Side-chain preferences of a nanobody modelled against a Pseudomonas antibiotic biosynthesis monooxygenase

Target sequence: MPQSSAVSHLVFARARKGQSEKLGARLLALIEPSRNASGCLSFALVNAPQDPDLWLISGSWASEDEMNNWLDAPHVQIFSEIVQTCMVSSLDFQTFATEQEAQAKALQMLRTI

Starting nanobody sequence: QVQLQESGGGLVQAGGSLRLSCAASGSDLSNNNMGWYRQAPGKQRELVAHSFGGRLIVYADSVKGRFTISRDNAKNTVYLQMNSLKPEDTAVYYCNAWIRPRGGDFDEYWGQGTQVTVSS

Backbone model:
């Protein structure tokens, strides 16, 4: 039950046609609150170099409990907003036991080798 | 081929509860993104609840605290528990999924819908 292992996650968000800049601006608002959250080791937003509609959030946390606290935080409402206002055609959340595994998946999804 | 089948709709009195189910075939739910939308007559389809990877969960403001989305990965099924139902919850409820079949882009899938009618 106690968990002290680091955990990483990725969020992939694909903008609907014409929504990419608006989506990016809303996702950017997550960065500072998340970086300041307890247990955050890193938190970043990247637009895919070869796919301007694809956005990636990568985060790493000192423990699964701290990541779960972040998932319950008020800023989760930004995700509800982007879905409710039809900014995205898809949203995907994945977790990884290590930052290395998360980085490998990110490179696969961004099609950068 | 991905197919989504809803069940559990019906007629219920205000204040009552229903549990909707959506069974998916042709895909593994453990990494999939599934949720519920609804459409009342003459209105646009609107988000009710959506689960992303089983961990990131969003709800429409109108249903927060009353509805709960959950998953059973062994049964490839997503659920919507609807409590404290109100007449304004009357709608056709659609299961939705965003599924990436082979490492490409996510495709969007919809069920046929199940009617929920809440009488006053």
């Amino acid at each position: 039950m106690p968990q002290s292992s680091a955990v990483s996650h990725l969020v992939f968000a694909r903008a609907r046609k014409g929504q990419s800049e608006k989506l990016g601006a809303r996702l950017l608002a997550l960065i500072e609150p998340s970086r300041n959250a307890s247990g955050c080791l890193s938190f970043a937003l990247v637009n895919a170099p070869q796919d301007p509609d694809l956005w990636l959030i990568s985060g790493s946390w000192a423990s699964e409990d701290e990541m779960n606290n972040w998932l319950d935080a008020p800023h989760v409402q930004i995700f509800s907003e982007i879905v409710q206002t039809c900014m995205v055609s898809s949203l995907d959340f994945q977790t990884f036991a290590t930052e290395q595994e998360a980085q490998a998946k990110a490179l696969q999804m961004l099609r950068t080798i | 081929q991905v197919q989504l089948q809803e069940s559990g709709g019906g007629l219920v009195q205000a204040g009552g509860s229903l549990r909707l189910s959506c069974a998916a075939s042709g895909s593994d739910l453990s990494n999939n993104n599934m949720g519920w939308y609804r459409q009342a007559p003459g209105k646009q389809r609107e988000l009710v609840a959506h689960s992303f990877g089983g961990r990131l969960i969003v709800y429409a403001d109108s249903v927060k605290g009353r509805f709960t989305i959950s998953r059973d990965n062994a049964k490839n099924t997503v659920y919507l528990q609807m409590n404290s139902l109100k007449p304004e919850d009357t709608a056709v409820y659609y299961c939705n999924a965003w599924i990436r079949p082979r490492g490409g882009d996510f495709d969007e899938y919809w069920g046929q819908g199940t009617q929920v009618t809440v009488s006053s």

The site on the monooxygenase spanned strands and neighbouring helices. The binder's CDR2 lay against target Glu64, Phe79, Ser80 and Phe93, its CDR3 met target Arg14 and Ser89 to Asp92, and its framework Leu47 touched target Val83 and Gln84. All structures and binding outcomes here were computed, not measured. Residues are numbered sequentially along each chain, without an antibody numbering scheme. Each candidate was made from, and compared with, the baseline, the best design up to that point.

When Gly53→Ile, Ile57→Leu and Gly103→Tyr were applied to the binder, predicted binding fell sharply. Gly53 in CDR2 had only grazed target Phe93, and the other two had made no stable contact. The candidate could not be placed reliably, so contacts offered no explanation, although replacing glycines can restrict the shapes a loop adopts.

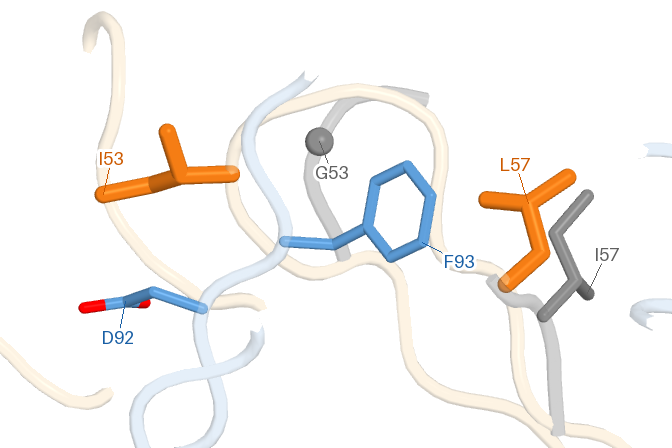
Gly53→Ile and Ile57→Leu near target Asp92 and Phe93, with old side chains in gray, new ones in orange and target residues in blue. Dashes in these pictures mark polar contacts in a single prediction; the text follows the consensus of the predictions, so the two can differ.

Owing to Asn33→Gln, Val58→Glu and Glu108→Asn, the modelled interaction was severely undermined. Asn33 in CDR1 had hydrogen-bonded to target Asp92, Val58 in CDR2 had rested on target Phe79 and Ser80, and Glu108 in CDR3 had skimmed target Arg16. No dependable binding mode emerged, perhaps because a charge now faced an aromatic ring or the longer amide missed its partner.

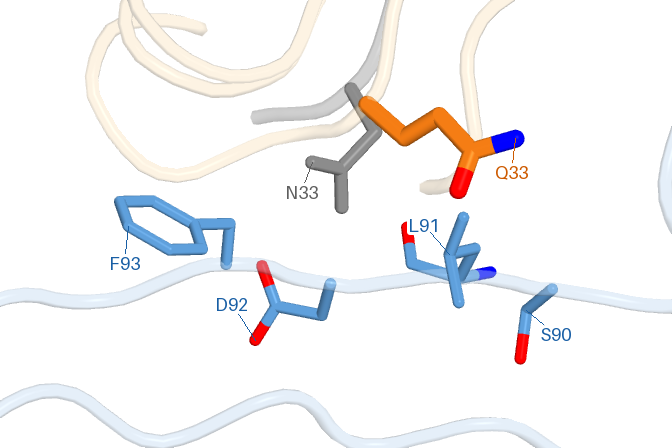
Asn33→Gln, laid onto the earlier pose, beside target Ser90 to Phe93.

Relative to the baseline, Trp98→Met and Asp105→Tyr in CDR3 greatly lowered predicted affinity. Trp98 had covered target Ser89, Ser90 and Leu91, and Asp105 had formed a salt bridge with target Arg14. The new complex was too uncertain to interpret, but methionine lacks the broad ring and tyrosine the charge behind those contacts.

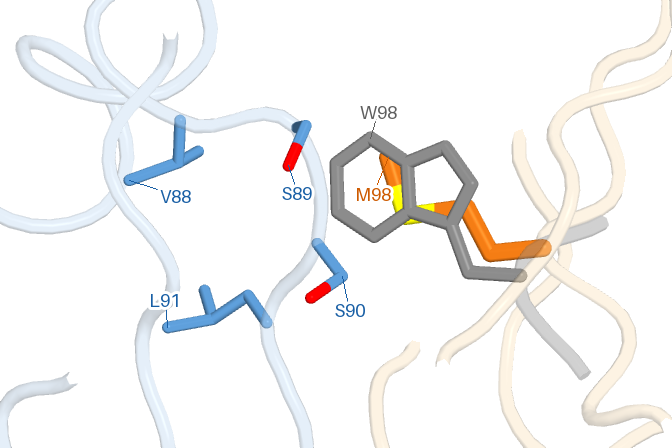
Trp98→Met beside target Val88 to Leu91.

Following Asn31→Glu, Gly53→Val and Val58→Tyr, the target was expected to be bound far worse. Binder Asn31 and Gly53 had brushed target Asp92 and Phe93, respectively. Again no orientation was convincing. Glutamate may have been repelled by that aspartate, or the larger residues at 53 and 58 may have crowded the interface.

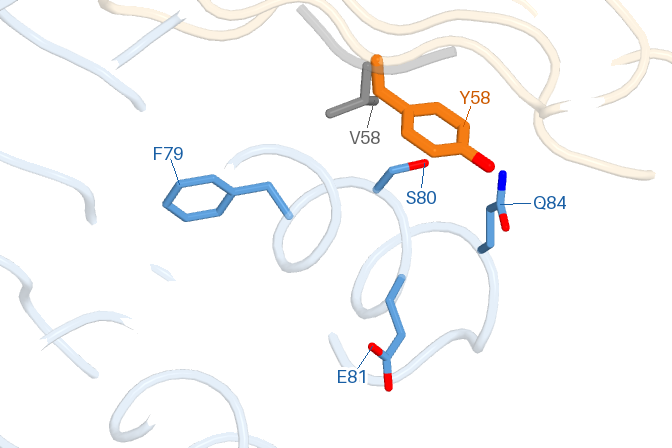
Val58→Tyr, laid onto the earlier pose, near target Phe79, Ser80, Glu81 and Gln84.

With Val58→Ile, Pro101→Val and Gly104→Val, the binder was predicted to bind much more strongly. Ile58 retained target Phe79 and Ser80 and also reached Val83. Where Gly104 had made no lasting contact, valine nestled against target Phe12, Leu54 and Met109, and its backbone hydrogen-bonded to target Arg14. Position 101 remained uninvolved. Added hydrophobic burial plausibly outweighed the loss of binder Tyr59's backbone hydrogen bond to target Ser80 and some packing by binder Leu47 and Phe52. All three mutations entered the baseline, in which binder Arg100 formed a salt bridge with target Asp92.

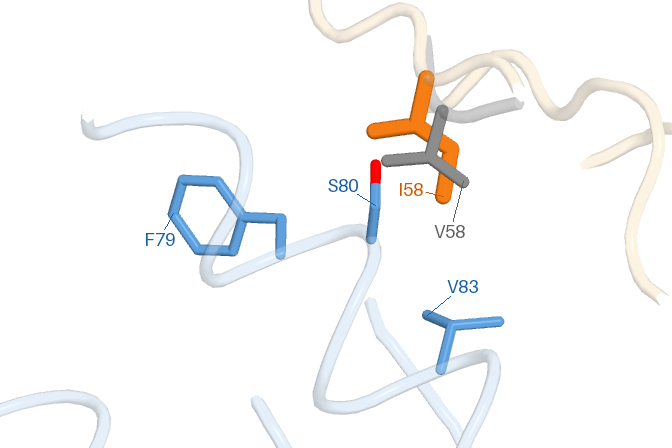
Val58→Ile beside target Phe79, Ser80 and Val83.

The computed outcome of Leu56→Phe, Trp98→Met and Arg100→His was a much less stable complex. Leu56 in CDR2 had sat among target Leu71, Phe79 and Phe93, where a rigid ring might not fit. The candidate also gave up the tryptophan and the charged arginine, and without a trustworthy structure these effects could not be separated.

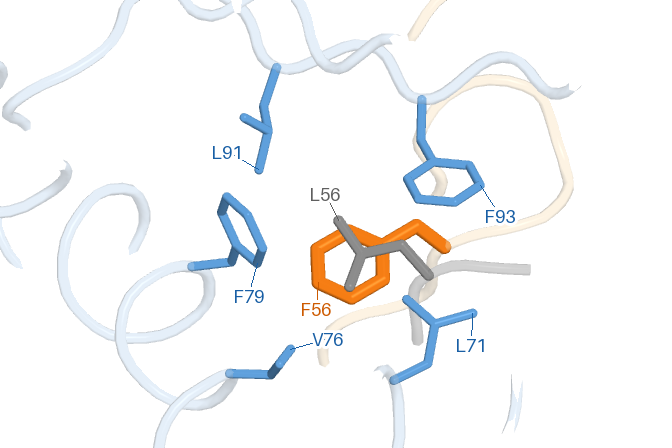
Leu56→Phe among target Leu71, Val76, Phe79, Leu91 and Phe93.

When Arg100→Ala, Val104→Gly and Phe106→Tyr were introduced into CDR3, predicted binding went down. Alanine lost the salt bridge to target Asp92, and glycine only grazed the surface that valine had filled. Tyr106 kept phenylalanine's packing on target Ser90 and Asp92 and added a hydrogen bond to the latter, which apparently could not compensate.

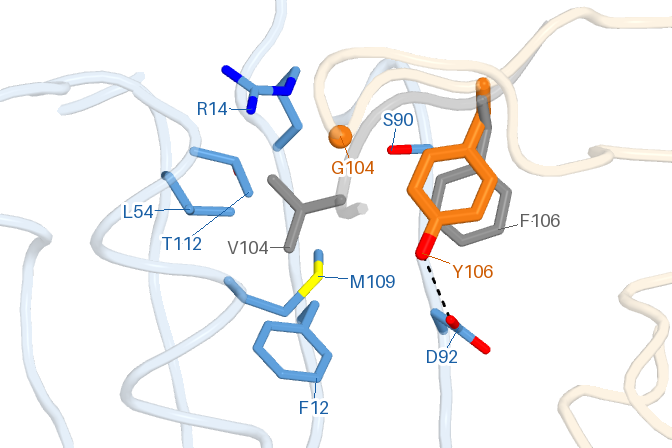
Val104→Gly and Phe106→Tyr with target Phe12, Arg14, Leu54, Ser90, Asp92 and Met109.

As a result of Arg100→Pro and Val104→Leu, the modelled interaction was weakened. Leucine still met target Phe12, Leu54 and Met109, but the backbone hydrogen bond to target Arg14 disappeared, as did the salt bridge from position 100. Preserving the hydrophobic contacts seemed insufficient without these polar links.

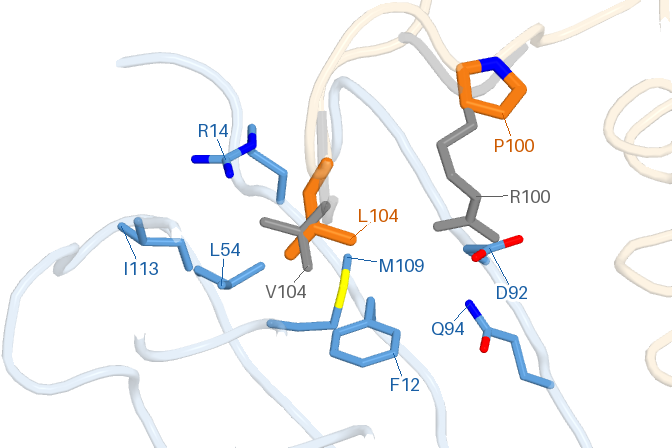
Val104→Leu and Arg100→Pro near target Phe12, Arg14, Leu54, Asp92 and Met109.

Against the baseline, Leu29→Phe and Gly103→Pro raised predicted affinity. Position 29 in CDR1 had no persistent contact before or after. Gly103 had scarcely reached target Met109, whereas proline lay against both Met109 and Thr112 and may also have stiffened CDR3. Binder Leu47 regained its contact with target Gln84. Both mutations were carried forward, and in this new baseline Val104 also touched target Ile113.

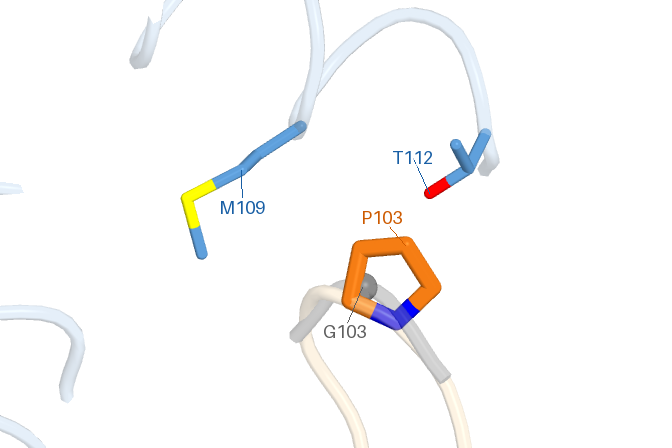
Gly103→Pro beside target Met109 and Thr112.

After Asn33→His, Phe52→Tyr and Val104→Ile, the target was expected to be held far less well. His33 kept a hydrogen bond to target Asp92 and added one to the backbone of target Leu91, against which Tyr52 packed as phenylalanine had. However, Ile104 lost target Leu54 and the bond to Arg14, and binder Leu56 lost target Leu71. The larger side chains may together have unsettled the fit.

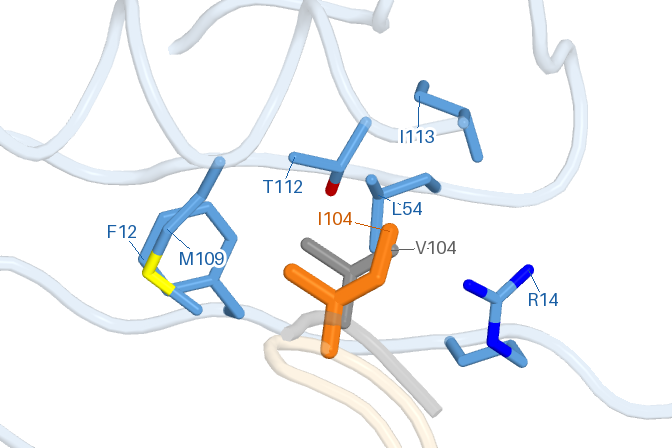
Val104→Ile among target Phe12, Arg14, Leu54, Met109 and Ile113.

With Phe52→Asp and Arg55→Gln in CDR2, the binder was predicted to bind much more weakly. Arg55 had formed a salt bridge with target Glu64 while lying along target Phe93 and Thr95, but glutamine held none of these. The binder adopted a different orientation, with Asp52 against target Gln84 instead of Leu91, suggesting that one or both original residues had helped position it.

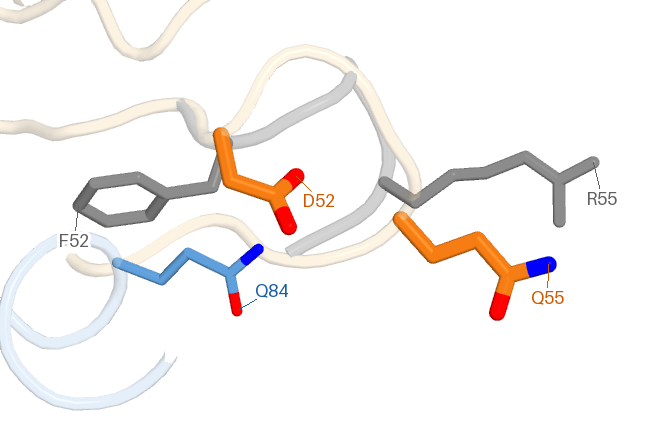
Arg55→Gln and Phe52→Asp with target Gln84, the old binder laid onto the new pose.

The computed effect of Ile58→Ser, Phe106→Gln and Glu108→Tyr was to destabilize the complex greatly. Ser58 hydrogen-bonded to target Ser80 but lost Phe79, Gln106 left target Ser90 and Asp92, and Tyr108 found no regular partner. The binder again sat differently, consistent with polar groups being poor substitutes at two packing positions.

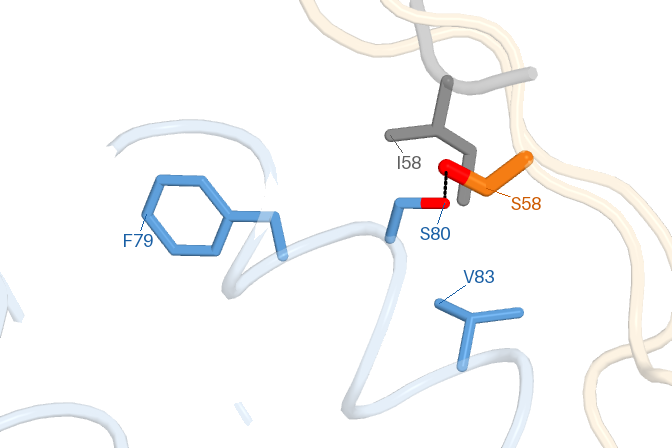
Ile58→Ser beside target Phe79, Ser80 and Val83.

When Arg55→Leu and Val104→Ile were made, predicted binding dropped steeply. Leu55 still touched target Phe93 but lost Thr95 and the salt bridge to Glu64. Ile104 this time reproduced all of valine's contacts, so the missing arginine was the likelier cause, though it was not changed alone.

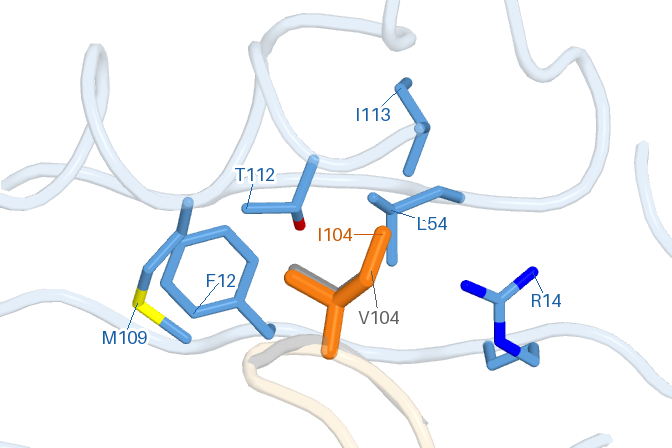
Val104→Ile with target Phe12, Arg14, Leu54, Met109, Thr112 and Ile113.

Owing to Arg55→Asp, Leu56→Phe and Ile58→Val, the modelled interaction was badly undermined. No credible arrangement was found. Aspartate would bring a like charge towards target Glu64, while the other mutations would enlarge the residue facing target Leu71 and shorten the one reaching target Val83.

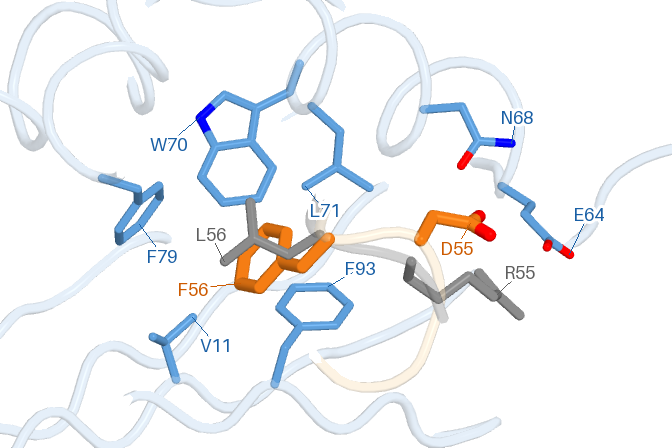
Leu56→Phe and Arg55→Asp, laid onto the earlier pose, near target Glu64, Asn68, Leu71, Phe79 and Phe93.

Compared with the baseline, Arg100→Trp and Asp105→Arg lowered predicted affinity substantially. The salt bridges to target Asp92 and Arg14 both vanished. Trp100 leaned on target Met109, while Arg105 made no sustained contact. Binder Pro103 lost its packing and Val104 lost target Phe12, suggesting that the tip of CDR3 had been dislodged.

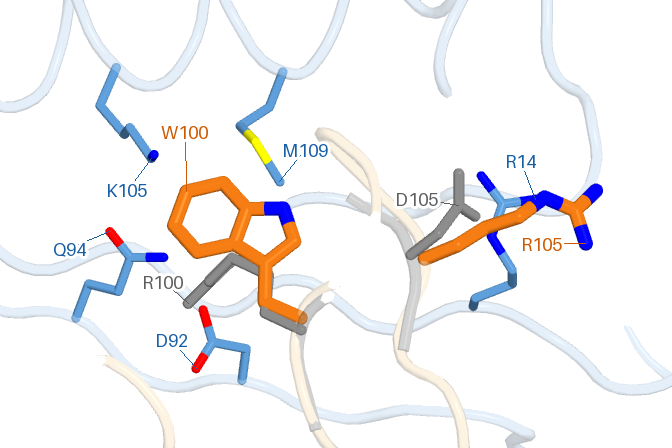
Arg100→Trp and Asp105→Arg near target Arg14, Asp92, Lys105 and Met109.

Following Asn33→Gly, Tyr59→Ile and Phe106→Trp, the target was expected to be bound much worse. Glycine forfeited the hydrogen bond to target Asp92, and position 59 remained only marginally in touch with target Ser80. Trp106 additionally reached target Phe12, but binder Leu47 lost target Val83 and Gln84, so a local gain may have been outweighed elsewhere.

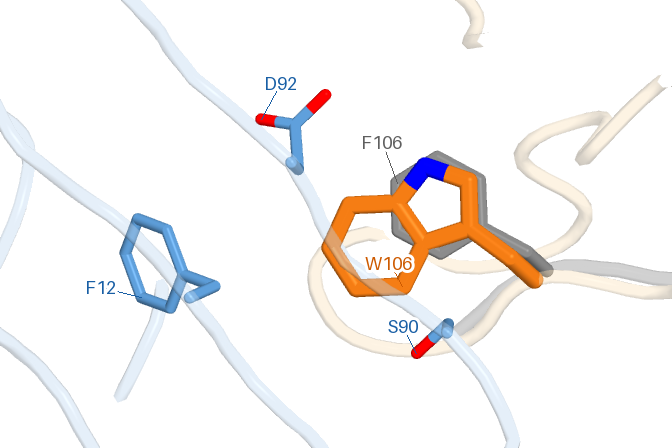
Phe106→Trp beside target Phe12, Ser90 and Asp92.

With Val104→Leu and Phe106→Tyr, the binder was predicted to bind more weakly. Leu104 retained valine's contacts, including the backbone hydrogen bond, and Tyr106 again hydrogen-bonded to target Asp92. Yet binder Pro103 lost target Met109, and Asp105 lost its salt bridge to target Arg14. The extra bulk may have shifted these neighbours.

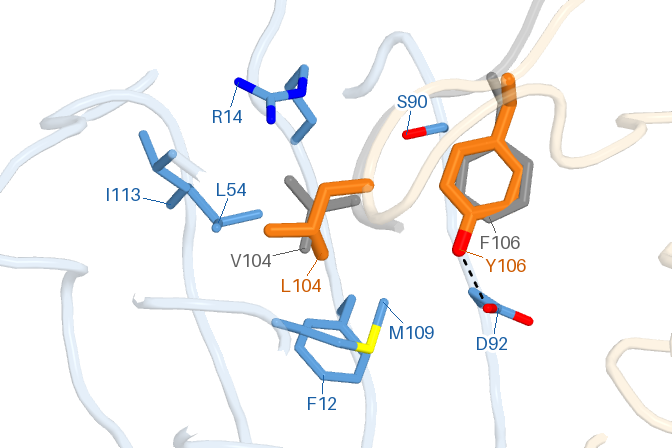
Val104→Leu and Phe106→Tyr with target Phe12, Arg14, Leu54, Ser90, Asp92, Met109 and Ile113.

The best design overall combined Leu29→Phe, Val58→Ile, Pro101→Val, Gly103→Pro and Gly104→Val. It had a confidently modelled interface and was predicted to bind far better than the starting nanobody.

Final sequence: QVQLQESGGGLVQAGGSLRLSCAASGSDFSNNNMGWYRQAPGKQRELVAHSFGGRLIIYADSVKGRFTISRDNAKNTVYLQMNSLKPEDTAVYYCNAWIRVRPVDFDEYWGQGTQVTVSS

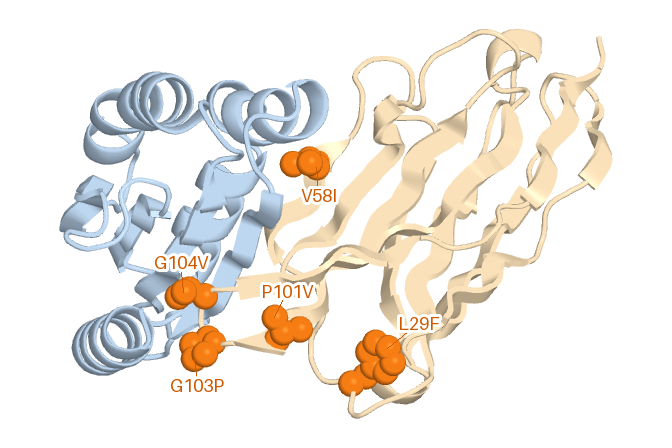
The final complex, with the target in pale blue, the binder in pale orange and the side chains that differ from the start as orange spheres.

Because mutations were always combined, the preferences of individual positions remain inferences. The predictions favored moderately sized aliphatic residues on the target's hydrophobic patches: binder Leu56 and Ile58 around target Phe79, Val104 against target Phe12, Leu54, Met109 and Ile113, and Pro103 against target Met109 and Thr112. They favored retaining the binder's aromatic Phe52, Trp98 and Phe106 along target Ser89 to Asp92. They also favored complementary polar groups, with binder Arg55 facing target Glu64, Asp105 facing target Arg14, and both Arg100 and Asn33 facing target Asp92. The changes to avoid, on these predictions, were removing or reversing those charges, placing polar residues at binder position 58, and adding bulk at 53, 56, 104 or 106. An extra hydrogen bond did not rescue any candidate that had lost established contacts elsewhere.